# Shaping a minibinder for a Kineococcus MmyB-like protein

The target is the MmyB-like transcription regulator ligand binding domain-containing protein from Kineococcus.

Target sequence: MSDPLEDLARALHEVPAVVHDAYLDVLASNDLARRLTAAFEPGTNIARFTFLNPVVPRSTTTWDQVARTIAGALRAASPARLDDPAFRALVGELAAHSDDFNRAWAAAESQPPTAGFQMDHPVVGPLHLTWVELVVPDSRSGRVLTVWRPDDATTAQRLHALRTARPFP

Starting minibinder: MDDREMARRIEGYLSSEDFDKEGFIDMLDSFLDQIGPDSPVFYSFVVALSLFLDEEEVWSLFRKNGWDDEAVRRKLRRHGLRLL

Modelled complex:
Amino acid sequence: MSDPLEDLARALHEVPAVVHDAYLDVLASNDLARRLTAAFEPGTNIARFTFLNPVVPRSTTTWDQVARTIAGALRAASPARLDDPAFRALVGELAAHSDDFNRAWAAAESQPPTAGFQMDHPVVGPLHLTWVELVVPDSRSGRVLTVWRPDDATTAQRLHALRTARPFP
Amino acid sequence: MDDREMARRIEGYLSSEDFDKEGFIDMLDSFLDQIGPDSPVFYSFVVALSLFLDEEEVWSLFRKNGWDDEAVRRKLRRHGLRLL
Repeated sequence: MSDPLEDLARALHEVPAVVHDAYLDVLASNDLARRLTAAFEPGTNIARFTFLNPVVPRSTTTWDQVARTIAGALRAASPARLDDPAFRALVGELAAHSDDFNRAWAAAESQPPTAGFQMDHPVVGPLHLTWVELVVPDSRSGRVLTVWRPDDATTAQRLHALRTARPFP
Repeated sequence: MDDREMARRIEGYLSSEDFDKEGFIDMLDSFLDQIGPDSPVFYSFVVALSLFLDEEEVWSLFRKNGWDDEAVRRKLRRHGLRLL
């Protein structure tokens, strides 16, 4: 039986769309999201990818925003998840292996349900996006569909270029 | 015990099936006796403590272990950080 959030993500083609849980595990994503970053491949944890994967550049001008956004999402989820060993293990792993995570966690602020998000894409260049979170009212899993809309025409053109490019391996 | 070993012990305890919040806090308290605010694992401890303790409780624990409030605030200010 298909999940309505996953079905919606697959039907969206013009914006990146990701279904994830409160732990930032990617459950589903559309083709544009997967072209945007390997962090959005189903089965990937976005925080683990961001802070522990050596391919992620940490010297970019947008790093502080990215780091605080992701650590802030986990920090905001933590009061409801402290009795879950999987959540504790995730935070423990990040805290033990990433000084960047620890600093971002300490600097984290509350995240609104919609906010600006900046990304330096290695192929198409800078992207200025706004995420929007969508939930099913009766959802018990804490699953969220997040979509990123372009803030300007340049970002929209860059997303279109990425969507129409040849598939990566 | 070196700082990297302390971080590994924190990770191991957090992932344990036999996790006990009060035992975890006791372990962190014993480690705080061995380090100060200039330790390279200071921020790892901030993460671990802030999962379970409010700001007042964290400061109380730092003071119990002889940490100077001003030294901690100086470290946090250098990075534009807040404790909680």

All structures and binding outcomes here are computed predictions, untested by experiment.

## The binder's first and third helices

What does A7->I/E11->S do, when binder A7 only grazes target A96, while binder E11 lies against target G92, E93 and A96 and hydrogen-bonds to H97? The pair is predicted to weaken binding. I7 now rests on A96, but the short S11 hardly reaches the target, so the gain probably fails to cover the lost packing.

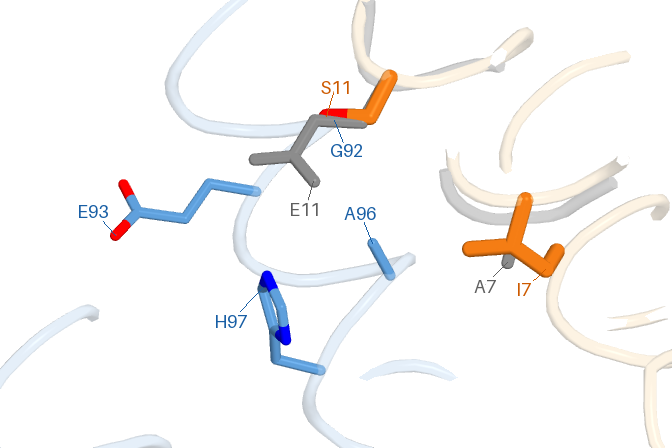
A7->I/E11->S beside target G92, E93, A96 and H97, with old side chains gray, new ones orange and target residues blue. Throughout, dashed lines are the polar contacts of just the one model drawn; the text follows the consensus of the predictions, so the two can differ.

How about L14->I/L51->A/L81->A? Binder L14 holds target R88 through packing and a backbone hydrogen bond, L51 nestles among target L82, V91 and W105, and L81 meets target A107. This trial is predicted to weaken binding sharply, leaving no reliable bound structure. Alanine may be too small for the hydrophobic patch L51 covers, though any of the substitutions could contribute.

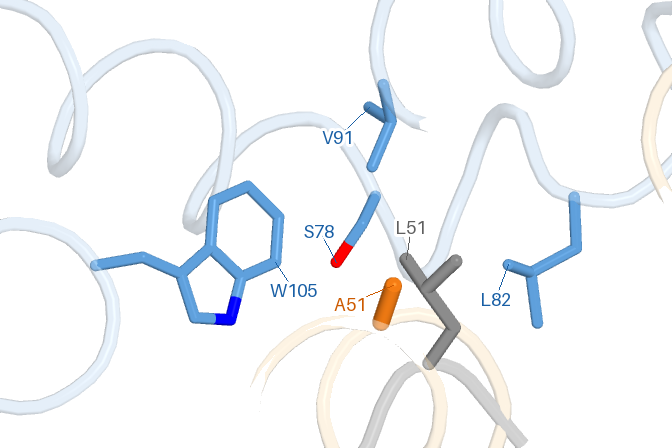
L51->A with target S78, L82, V91 and W105.

What follows from S15->A/S44->F, where binder S15 touches target A89 and binder S44 hydrogen-bonds to target N102 and the A95 backbone? Binding is predicted to strengthen, making this the best design so far. A15 keeps the A89 contact, and F44 lies across A95 and A96. The S44 hydrogen bonds disappear, as does the one from binder E11 to target H97. Covering small, nonpolar alanines with a broad ring plausibly outweighs those losses, although helix-friendly A15 may also help.

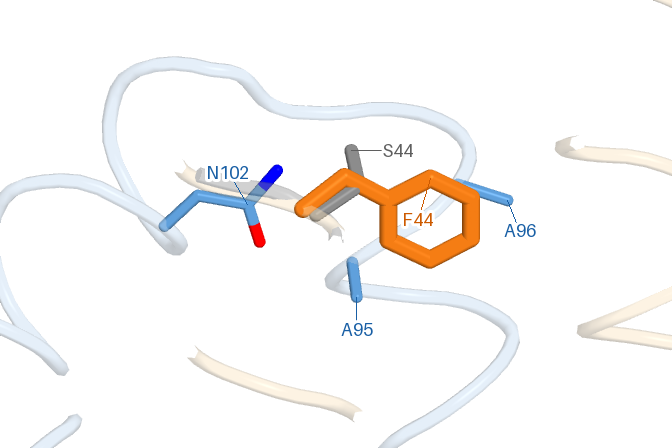
S44->F with target A95, A96 and N102.

Binder E11 still contacts target G92, E93 and A96, while V46 brushes target A106 and F52 leans on target L82. How does E11->R/V46->S/F52->L fare? It is predicted to weaken binding greatly, and the binder cannot be placed with confidence. Reversing a charge and shrinking two hydrophobic side chains are all possible causes.

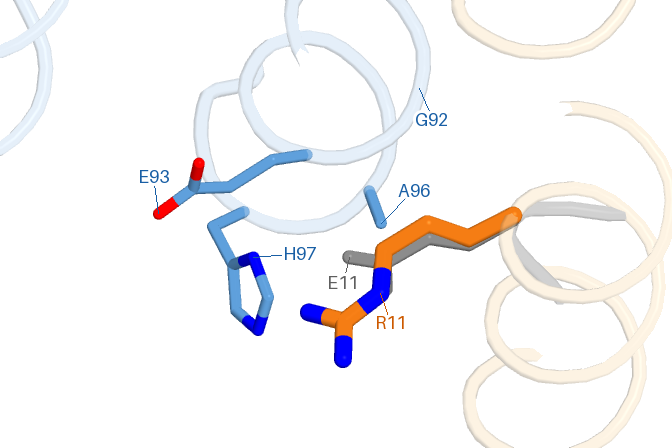
E11->R with target G92, E93, A96 and H97.

## Around target L82 and W105

What happens with V47->L/F52->M, given that binder V47 sits against target A95, N102 and W105, and binder F52 against target L82? Although both positions stay hydrophobic, binding is predicted to weaken severely, with no dependable arrangement to inspect. Side-chain shape may matter here as much as greasiness.

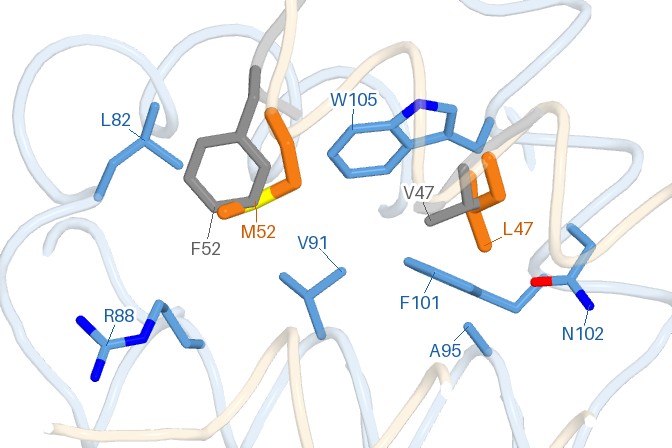
V47->L/F52->M laid onto the earlier design's pose, near target L82, A95, N102 and W105.

And L51->S/H79->E, which replaces the binder leucine facing target L82, V91 and W105, along with a histidine skimming target R103? This pair is predicted to weaken binding substantially, and no convincing complex emerges. A small, polar serine is probably a poor match for that nonpolar patch, though E79 could share the blame.

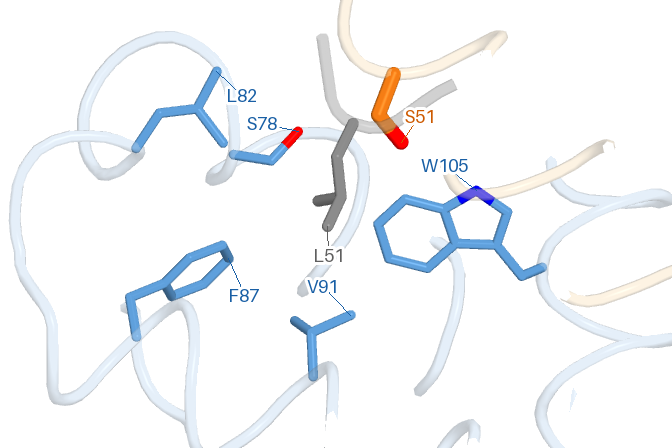
L51->S laid onto the earlier design's pose, with target S78, L82, F87, V91 and W105.

## Along the target surface from R88 to A106

Binder Y43 covers target N102, R103 and A106, while binder H79 just reaches R103. What comes of Y43->G/H79->Y? It is predicted to strengthen binding, and both substitutions join the best design so far. G43 makes only faint contact, but Y79 settles against target N102 and R103 and hydrogen-bonds to D99. Removing one ring may make room for another with a better-placed hydroxyl, although neither substitution is tested alone.

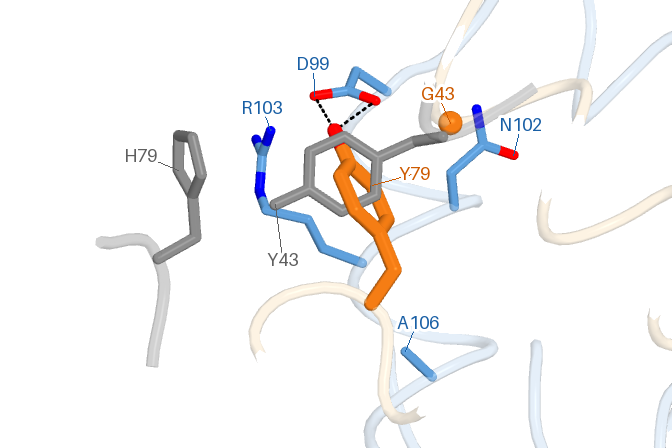
Y43->G/H79->Y with target D99, N102, R103 and A106, the old binder laid onto the new pose.

What about S16->E/F19->Y/F44->Y? The backbone of binder S16 hydrogen-bonds to target R88, binder F19 presses on the same arginine, and F44 now spans target G92, A95 and A96. Binding is predicted to weaken markedly, and the binder's placement becomes uncertain. The added ring hydroxyls might be costly to bury, or glutamate might disturb the loop beside R88.

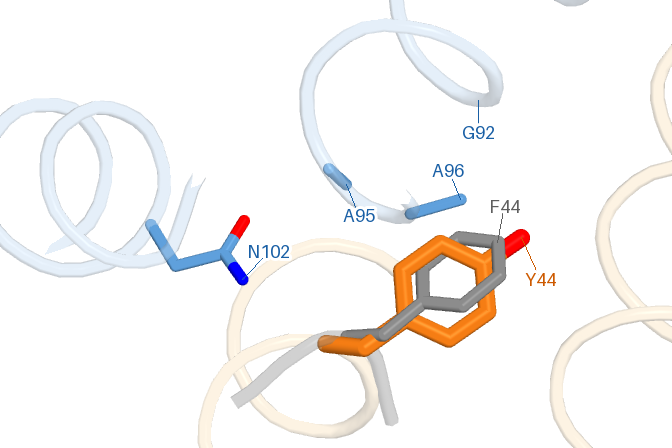
F44->Y with target G92, A95, A96 and N102.

Where does E11->L/E17->R lead, with binder E11 resting on target G92 and E93, and binder E17 lightly touching target P85? These substitutions are predicted to weaken binding. L11 keeps G92 but trades E93 for target A96, R17 finds no lasting partner, and binder A15 loses its packing on target A89. The first helix may therefore sit less snugly.

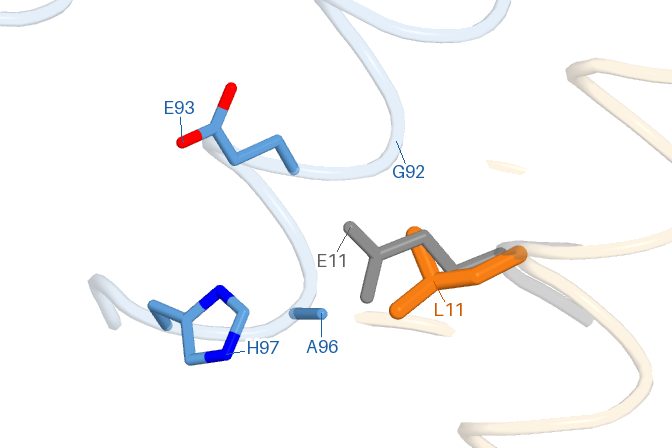
E11->L with target G92, E93, A96 and H97.

## The binder's leucines and their surroundings

Binder G43 scarcely meets target D99 and N102, while binder L51 fits against target L82, V91 and W105. What does adding bulk through G43->W/L51->Y do? It is predicted to weaken binding drastically, with no trustworthy bound structure. Tyrosine may overfill the leucine's site, and tryptophan may crowd binder Y79.

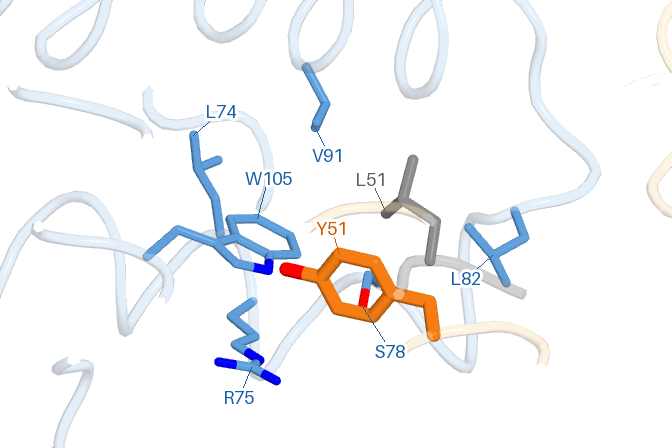
L51->Y laid onto the earlier design's pose, with target L74, R75, S78, L82, V91 and W105.

How does L14->I/F52->M play out, where binder L14 holds target R88 and binder F52 contacts target L82? Binding is predicted to weaken by a wide margin. I14 keeps both the packing and the backbone hydrogen bond with R88 and adds target G92, but M52 barely reaches L82. Binder E11 also slips off target E93, and binder F44 off G92. Losing the aromatic contact may be responsible, or isoleucine's branching may shift its neighbors.

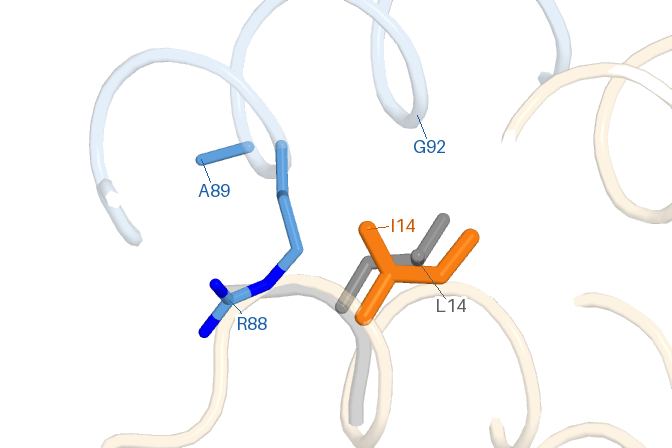
L14->I with target R88, A89 and G92.

What if both binder leucines become their isomer, in L14->I/L51->I? L14 faces target R88, and L51 faces target L82, V91 and W105. The trial is predicted to weaken binding greatly, leaving the contacts unresolved. Since size and hydrophobicity hardly change, at least one position seems sensitive to branching close to the backbone.

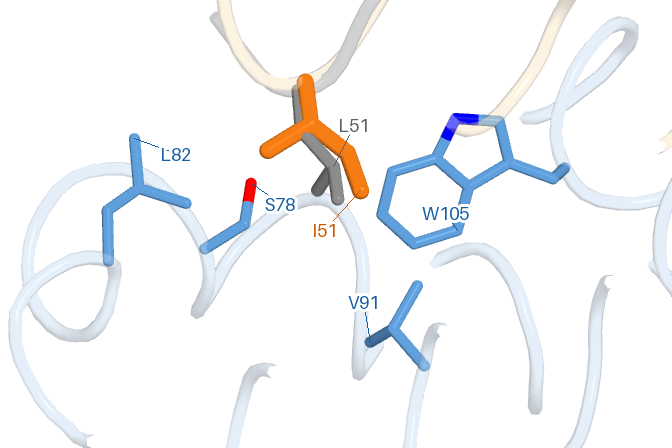
L51->I with target S78, L82, V91 and W105.

## The rim and beyond

None of the binder residues replaced in P40->K/F45->I/R82->N touches the target consistently, so what is the effect? The trio is predicted to strengthen binding and is carried into the best design so far. The new residues make no steady contact either, so the contacts do not explain the gain.

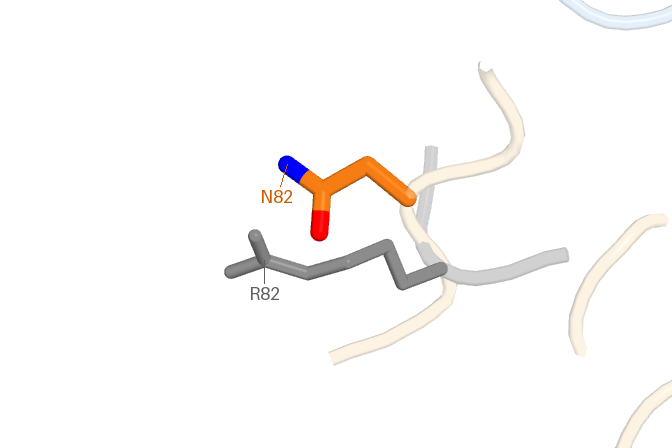
R82->N, with no target residue close enough to draw.

What of R73->E/L76->M/L81->P, where binder R73 and L76 lack stable target contacts and L81 now just grazes target A106? Predicted binding is essentially unchanged, and the substitutions are not kept. None of the new residues engages the target, though binder L83 picks up A106. L81 appears dispensable at this stage.

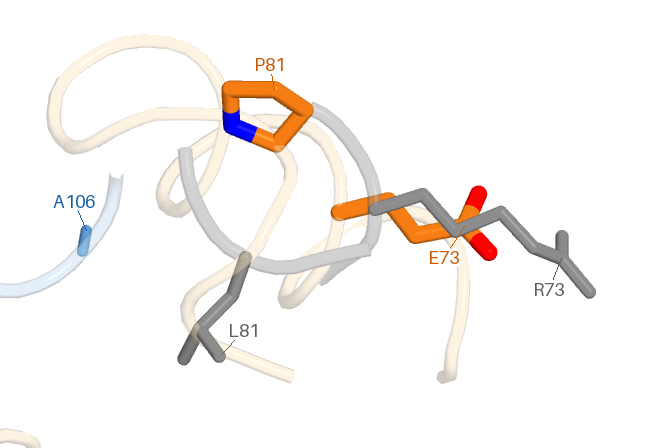
R73->E/L81->P with target A106.

Binder A7 and S39 currently have no steady target partner. How does A7->K/S39->E turn out? It is predicted to weaken binding. K7 hydrogen-bonds to the backbone of target A96 and E39 stays unengaged, while binder Y79 loses its packing on target N102. A bond from a flexible lysine may be too little compensation.

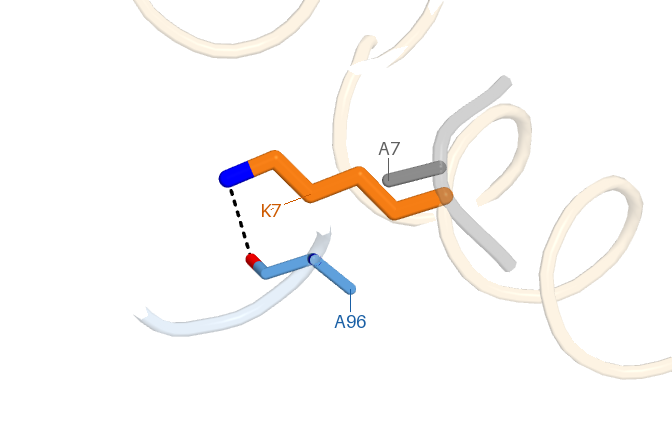
A7->K with target A96.

## The binder's first and fifth helices

What does E11->Y/L14->Q/Y79->Q bring? Binder E11 touches target G92 and E93, L14 holds target R88, and Y79 lies against target D99, N102 and R103, hydrogen-bonding to D99. Binding is predicted to weaken sharply. Y11 adds target A89, Q14 preserves the R88 contacts and binder L81 reaches N102, but Q79 merely brushes R103. Losing the Y79 interactions is a likely cause, though the other substitutions may contribute.

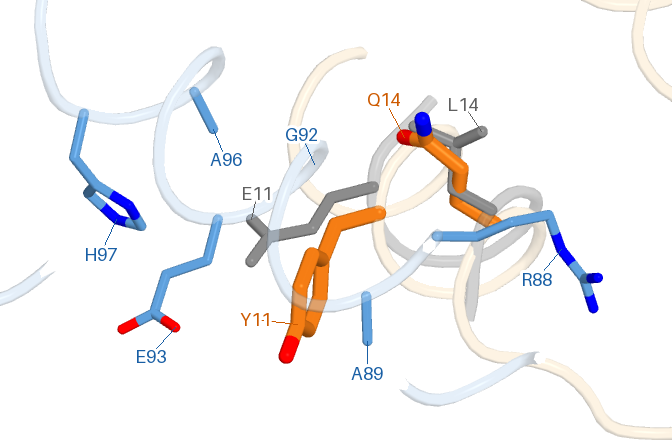
E11->Y/L14->Q with target R88, A89, G92, E93, A96 and H97.

## The whole interface

The best design overall carries S15->A/P40->K/Y43->G/S44->F/F45->I/H79->Y/R82->N. It is predicted to bind far more strongly than the starting design, through a confidently modelled interface.

Final sequence: MDDREMARRIEGYLASEDFDKEGFIDMLDSFLDQIGPDSKVFGFIVVALSLFLDEEEVWSLFRKNGWDDEAVRRKLRRYGLNLL

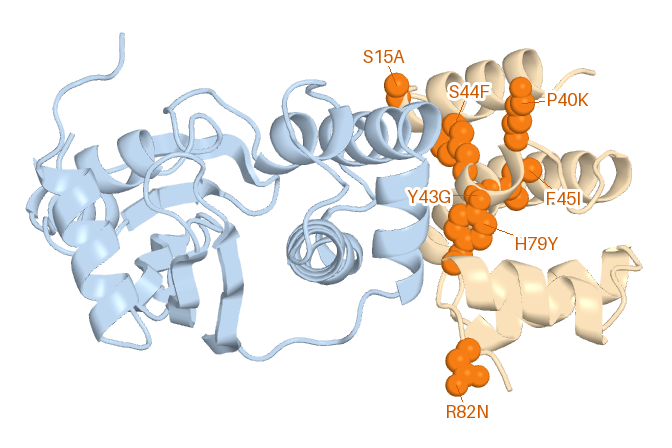
The final complex, with the target pale blue, the binder pale orange and side chains that differ from the start as orange spheres.

The predictions favor a closely fitted hydrophobic face on the binder's third helix: F44 over target G92, A95 and A96, V47 against A95, N102 and W105, L51 among L82, V91 and W105, and F52 on L82. Binder S50 adds a hydrogen bond to target W105.

Around that face, they favor keeping binder L14, F19 and the S16 backbone against target R88, with glutamate at binder position 11 and a small residue at 15. Tyrosine at 79, paired with glycine at 43, supplies packing on target N102 and R103 and a hydrogen bond to D99.

Because the substitutions come in groups, lessons about single positions remain inferences. Still, the predictions argue against shrinking, enlarging or rebranching binder L51, removing the rings at 52 or 79, or assuming that one hydrophobic side chain can stand in for another at 14 or 47.